# Design review: a minibinder against a Cytophagaceae Dabb family protein

The target, a Dabb family protein from Cytophagaceae: MLSPISHTAVLKFKPAVSEQEKLEFFKALKNLESISGVQKLEISKQISTKNHFEYFFSMIFDTQEIYDAYSNHSLHNEFVQTYWIPLVEDFMEIDTIKI

The starting design, a 73-residue minibinder: SEYILTPKEVRDMFHISLKIYNRIRSIIVEAKEESTDEKEKAKYEQMLKDLEAAYKAIYNELKEKMAEAIKNQ

Here is the predicted structure of the unmutated complex.
Amino acid sequence: MLSPISHTAVLKFKPAVSEQEKLEFFKALKNLESISGVQKLEISKQISTKNHFEYFFSMIFDTQEIYDAYSNHSLHNEFVQTYWIPLVEDFMEIDTIKI
Amino acid sequence: SEYILTPKEVRDMFHISLKIYNRIRSIIVEAKEESTDEKEKAKYEQMLKDLEAAYKAIYNELKEKMAEAIKNQ
Repeated sequence: MLSPISHTAVLKFKPAVSEQEKLEFFKALKNLESISGVQKLEISKQISTKNHFEYFFSMIFDTQEIYDAYSNHSLHNEFVQTYWIPLVEDFMEIDTIKI
Repeated sequence: SEYILTPKEVRDMFHISLKIYNRIRSIIVEAKEESTDEKEKAKYEQMLKDLEAAYKAIYNELKEKMAEAIKNQ
């Protein structure tokens, strides 16, 4: 097994999104940990002013096949449609393997 | 001719399409917020609803393409 995949995203919420909606978003994001193969889910708030993103999360997947299955898992797809599409204004995804 | 996308290509399409959707949405929201005519605001609100429904349909199509791409790998 070569290198696990680190799946990272930074995001900014739409201006009208309430604090309660952000709480529900992060609860739903945390629940993605229950999907088989999701490891080391981390959710963090940005404190730097060097860019406009507000939050960070990352996960680790042992293989590309596991990551692809996660991407198509019904819980993931429900999260995207219920929370991501309605609430996220901008994001950047960075998927890496160790050098 | 018909091409079968790879999982990476489908994932890239998810990301690009969502970024484009959000940009179009923000343009419509700005136009709605600048309007002083309630009938015009209602038209923008309907446009936003239609845009979101259209994007969710695109997302569902891309989800099907992802399943196909995984099976083909």

The site combined a helical face of the target, including Asp68, Asn77, Trp84 and Ile85, with a strand bearing Glu89 and Phe91 and a loop bearing Lys14. Binder helix 1 ran from Asp68 past the strand to Lys14, while helix 2 lay along the helical face. All structures and binding effects here came from computation, not experiment. Each step mutated the best design so far, called the template.

## p.Arg25Tyr

Predicted binding was greatly improved by p.Arg25Tyr, and the variant became the template. On helix 1, Arg25 had rested against target Lys14, bringing like charges together. Tyrosine kept that packing without the charge, which probably relieved repulsion. Nearby, binder Tyr21 gained hydrogen bonds to target Lys14 and the Ile85 backbone, although binder His15 lost its hold on target Glu93.

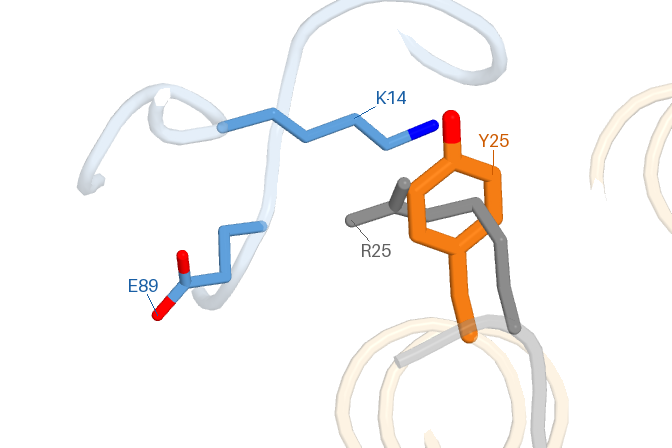
The p.Arg25Tyr mutation, old side chain gray and new orange, with target Lys14 and Glu89 in blue. The close-ups each come from a single predicted structure, whose polar contacts are dashed; some don't hold up in repeat predictions, and the text doesn't count them.

## p.Asn22Tyr

The p.Asn22Tyr variant ranked far worse and was dropped. Asn22 had sat against Glu89 on the target's strand; with tyrosine there, the binder could not be placed reliably. The ring may have been too large for so close an approach.

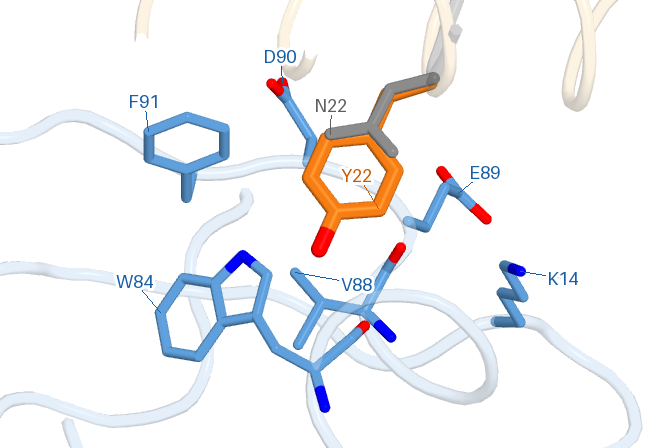
The p.Asn22Tyr variant laid onto the template's pose, near target Trp84, Val88, Glu89 and Phe91.

## p.Tyr21Val

With p.Tyr21Val, the design came out far behind in the prediction, and the template stayed. Binder Tyr21 had hydrogen-bonded to target Lys14 and the Ile85 backbone while also packing against Ile85. No dependable complex emerged, plausibly because valine has neither the reach nor the hydroxyl to link those residues.

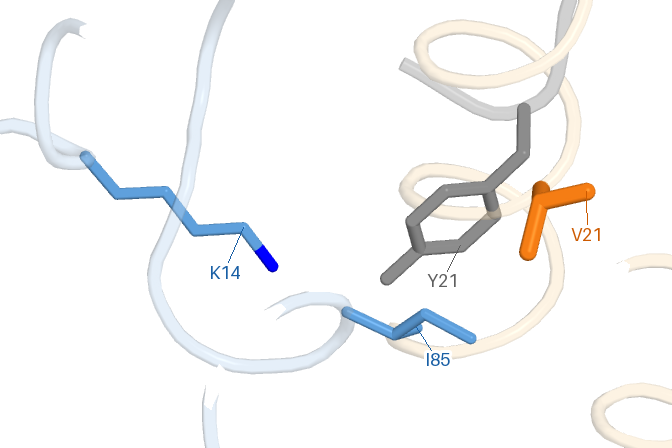
Binder p.Tyr21Val beside target Lys14 and Ile85.

## p.Val29Ser

Predicted binding was essentially unchanged by p.Val29Ser, which was not kept. Neither side chain at this helix 1 position touched the target consistently, which may explain why polarity mattered little.

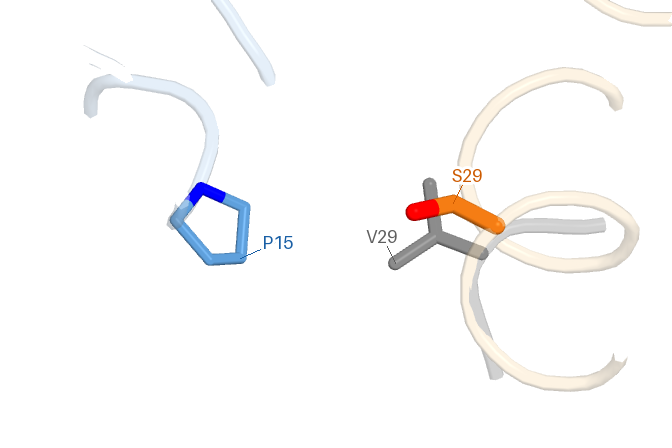
The p.Val29Ser mutation with target Pro15.

## p.Arg11Asn + p.Tyr59Met

Together, p.Arg11Asn + p.Tyr59Met were predicted to impair binding severely and were discarded. Binder Arg11 had formed a salt bridge with target Asp68. On helix 2, Tyr59 had hydrogen-bonded to target Asn77 and nestled against Val80, Gln81 and Ile85. The variant's placement was uncertain, and losing the charge, the phenolic ring or both could have been responsible.

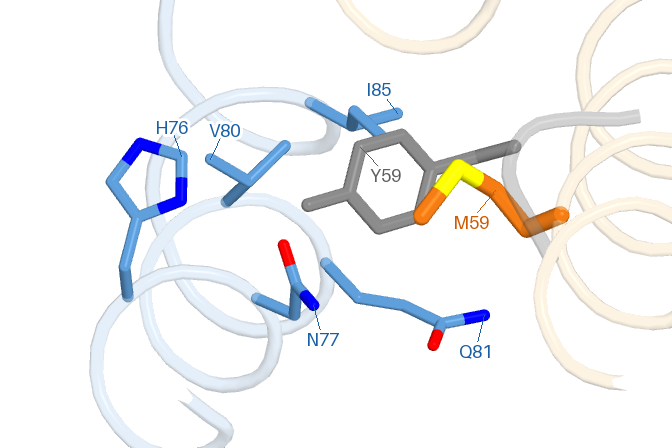
Binder p.Tyr59Met among target His76, Asn77, Val80, Gln81 and Ile85.

## p.Tyr21Arg

The p.Tyr21Arg variant was expected to be a much weaker binder, so tyrosine remained. There was no trustworthy model of its contacts. Arginine is long enough to reach, but would bring positive charge toward target Lys14. Like valine, it lacks the ring and hydroxyl that seemed to suit the space between Lys14 and Ile85.

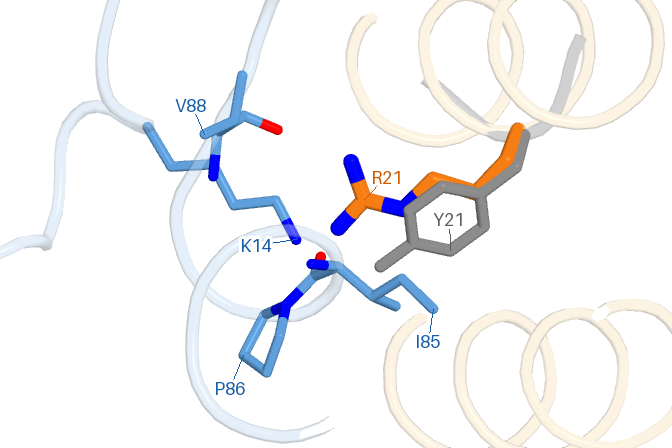
The p.Tyr21Arg variant superimposed on the template's pose, with target Lys14, Ile85, Pro86 and Val88.

## p.Met66Gln

The p.Met66Gln mutation ranked about level with the template and was not adopted. On helix 2, Met66 had leaned on target Asp68 and Asn72. Glutamine kept the Asn72 contact and hydrogen-bonded to target Ser71, while binder Lys63 gained bonds to Asn77 and the Ser71 backbone. These polar contacts may only have offset the lost packing and the cost of shedding water.

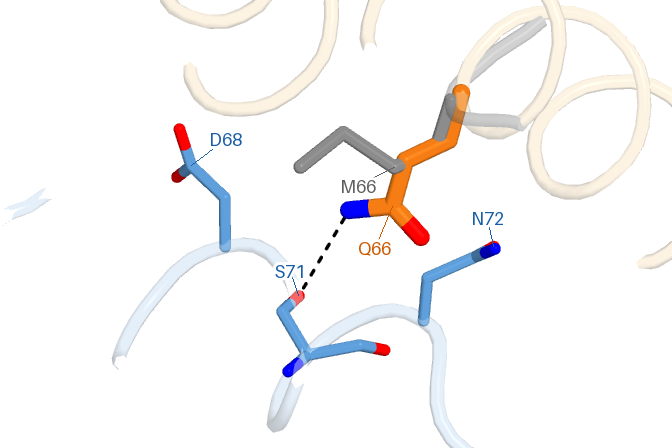
Binder p.Met66Gln facing target Asp68, Ser71 and Asn72.

## p.Arg11Pro + p.Lys56Ala

Predicted binding was sharply reduced by p.Arg11Pro + p.Lys56Ala, and neither was retained. The mutations removed the arginine that had paired with target Asp68 and the long lysine that had lain across target Gln81 and Ile85. No convincing binding arrangement was found. Proline may also have distorted helix 1, but the effects could not be separated.

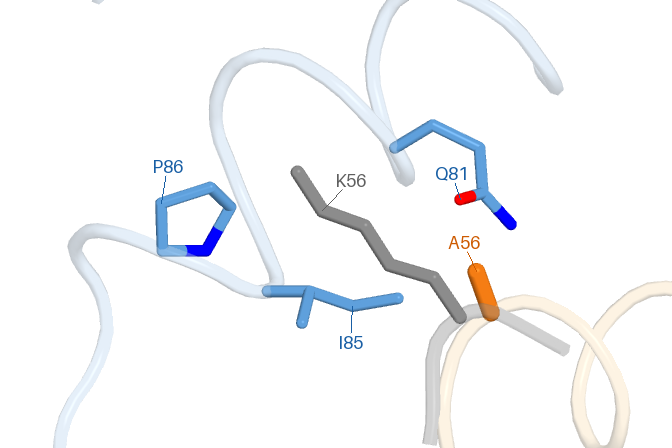
Binder p.Lys56Ala near target Gln81, Ile85 and Pro86.

## p.Lys19Met + p.Tyr25Asn

The pair p.Lys19Met + p.Tyr25Asn ranked much worse, leaving the template in place. Binder Met19 still touched target Phe91 but lost lysine's salt bridge to Asp90 and its hydrogen bond to the Phe91 backbone. Binder Asn25 only grazed target Lys14, where tyrosine had packed. Either loss could have mattered, so a neutral residue at position 25 may not be enough by itself.

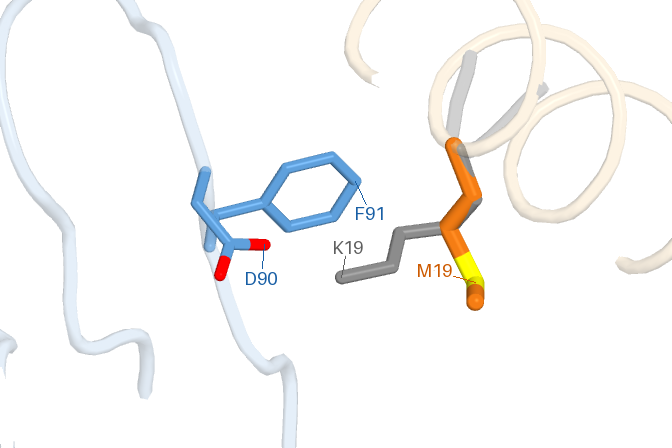
The p.Lys19Met mutation with target Asp90 and Phe91.

## p.His15Ser + p.Lys19Arg

The combination p.His15Ser + p.Lys19Arg came out behind in the prediction and was set aside. Binder His15 had rested on target Phe91, whereas the smaller serine made no lasting contact. Binder Arg19 still met Phe91 but, despite its charge, lost the Asp90 salt bridge and the backbone hydrogen bond. Lysine may have fitted this strand better, although position 19 was never changed alone.

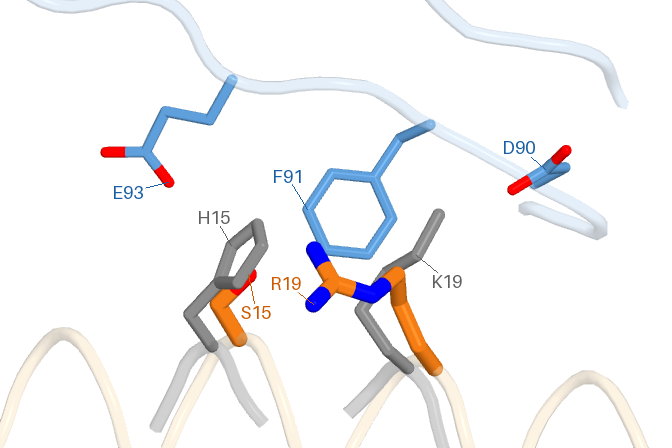
Binder p.His15Ser + p.Lys19Arg alongside target Asp90, Phe91 and Glu93.

## p.Leu18Phe + p.Lys63Gln

Introducing p.Leu18Phe + p.Lys63Gln was predicted to improve binding, and both entered the template. Binder Leu18 had touched target Trp84 and Phe91; phenylalanine also reached Ile85 and Val88, covering more of the hydrophobic patch. On helix 2, Gln63 kept lysine's packing against target Asn77 and added hydrogen bonds to it and the Ser71 backbone. Elsewhere, binder Arg11 gained contacts with target Tyr67 and Ser71. Fuller packing, the amide's bonds or both could explain the gain.

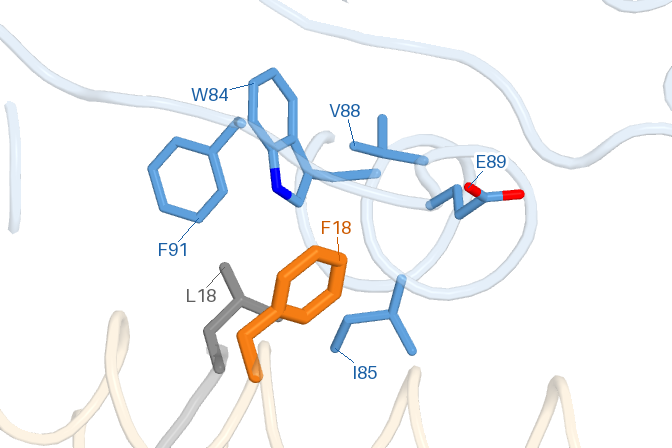
Binder p.Leu18Phe among target Trp84, Ile85, Val88, Glu89 and Phe91.

## p.His15Leu

After p.His15Leu, predicted binding was about the same, and histidine stayed. Leucine lay against target Phe91 as histidine had, suggesting that this contact depended more on bulk than on the imidazole.

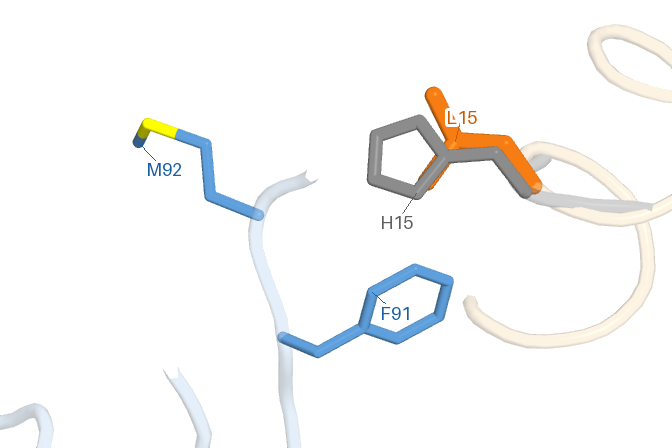
The p.His15Leu mutation beside target Phe91 and Met92.

## p.Lys71Ala

The p.Lys71Ala step made no appreciable difference to the ranking and was not carried forward. Near the end of binder helix 2, neither lysine nor alanine steadily engaged the target.

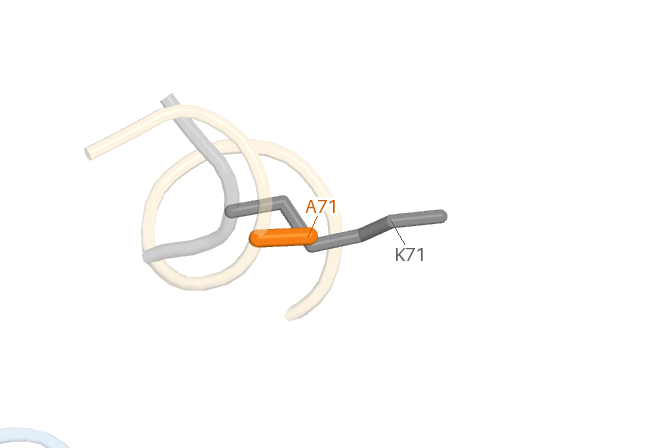
Binder p.Lys71Ala, with no target residue close enough to draw.

## p.Glu52Phe

A far weaker binder was expected from p.Glu52Phe, which was rejected. Glu52 on helix 2 had contacted target Pro86, and the variant had no well-defined position on the target. Aromatic rings often pack well on proline, so that contact did not explain the result; crowding or the lost charge might have contributed.

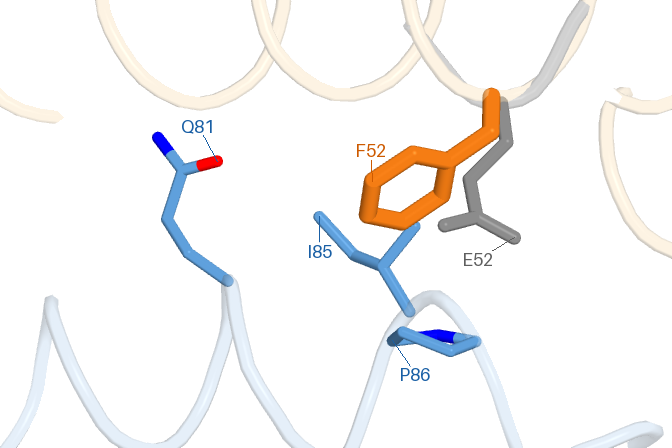
The p.Glu52Phe variant laid onto the template's pose, near target Gln81, Ile85 and Pro86.

## p.Tyr55Met

The p.Tyr55Met variant came out ahead in the prediction and became the template. Both side chains packed from helix 2 against target Ile85. The new contacts lay elsewhere: binder Phe14 met target Trp84, and binder Tyr59 hydrogen-bonded to target His76. The slimmer, flexible methionine may have let the surrounding interface settle more closely.

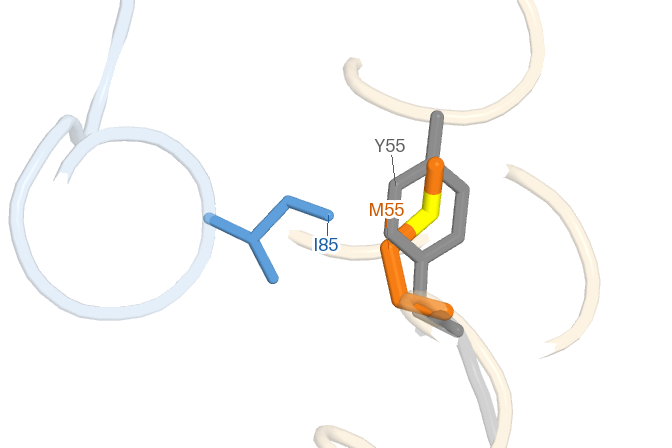
Binder p.Tyr55Met next to target Ile85.

## p.Arg11Lys + p.Asn60Lys

With p.Arg11Lys + p.Asn60Lys, predicted binding was roughly unchanged, and the template stood. Binder Lys11 kept a hydrogen bond to target Tyr67 but exchanged arginine's Asp68 and Ser71 contacts for salt bridges to Glu93 and Asp95. Binder Lys60 merely brushed target Gln81, to which asparagine had hydrogen-bonded, and binder Tyr59 lost its bond to His76. Gains and losses may have cancelled.

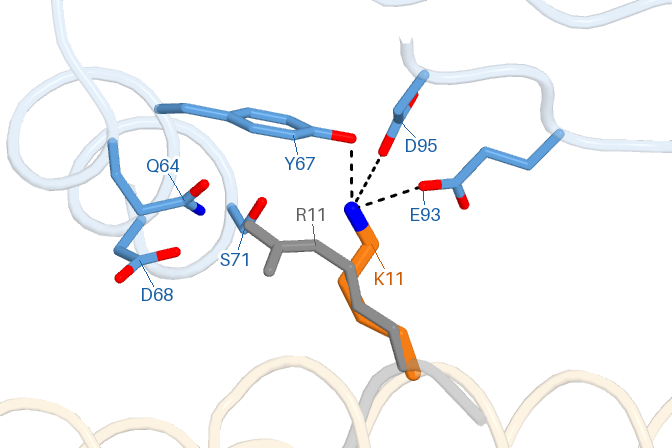
Binder p.Arg11Lys among target Tyr67, Asp68, Ser71, Glu93 and Asp95.

## The resulting design

The best design carried p.Leu18Phe + p.Arg25Tyr + p.Tyr55Met + p.Lys63Gln. It ranked far better than the start, with a confidently predicted interface.

Its sequence: SEYILTPKEVRDMFHISFKIYNRIYSIIVEAKEESTDEKEKAKYEQMLKDLEAAMKAIYNELQEKMAEAIKNQ

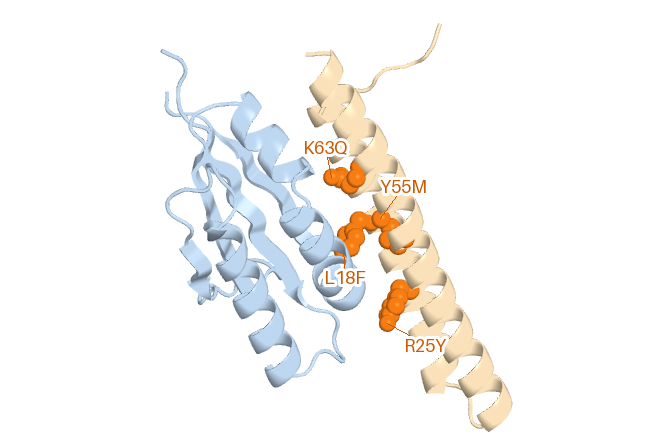
The final complex, target pale blue and binder pale orange, with side chains that differ from the start as orange spheres.

## What this target wants from a binder

The predictions favored hydrophobic cover over target Trp84, Ile85, Val88 and Phe91, supplied by binder Phe14, Phe18 and Met55, with histidine or leucine at position 15. Beside target Lys14, they favored tyrosines at binder positions 21 and 25.

Polar contacts surrounded this core in the preferred model. Binder Asn22 bonded to the target backbone at Val88 and Glu89, binder Tyr59 and Gln63 engaged Asn77, and a positive side chain at position 11 met an acidic partner. Support for Phe18, Gln63, Arg11, Lys19, Lys56 and Tyr59 came only from paired mutations, so their individual worth remained uncertain.

The predictions argued against arginine near target Lys14, valine at binder position 21, and aromatic bulk at 22 or 52. The substitutions tried at binder positions 29, 66 and 71 were tolerated but brought no predicted gain.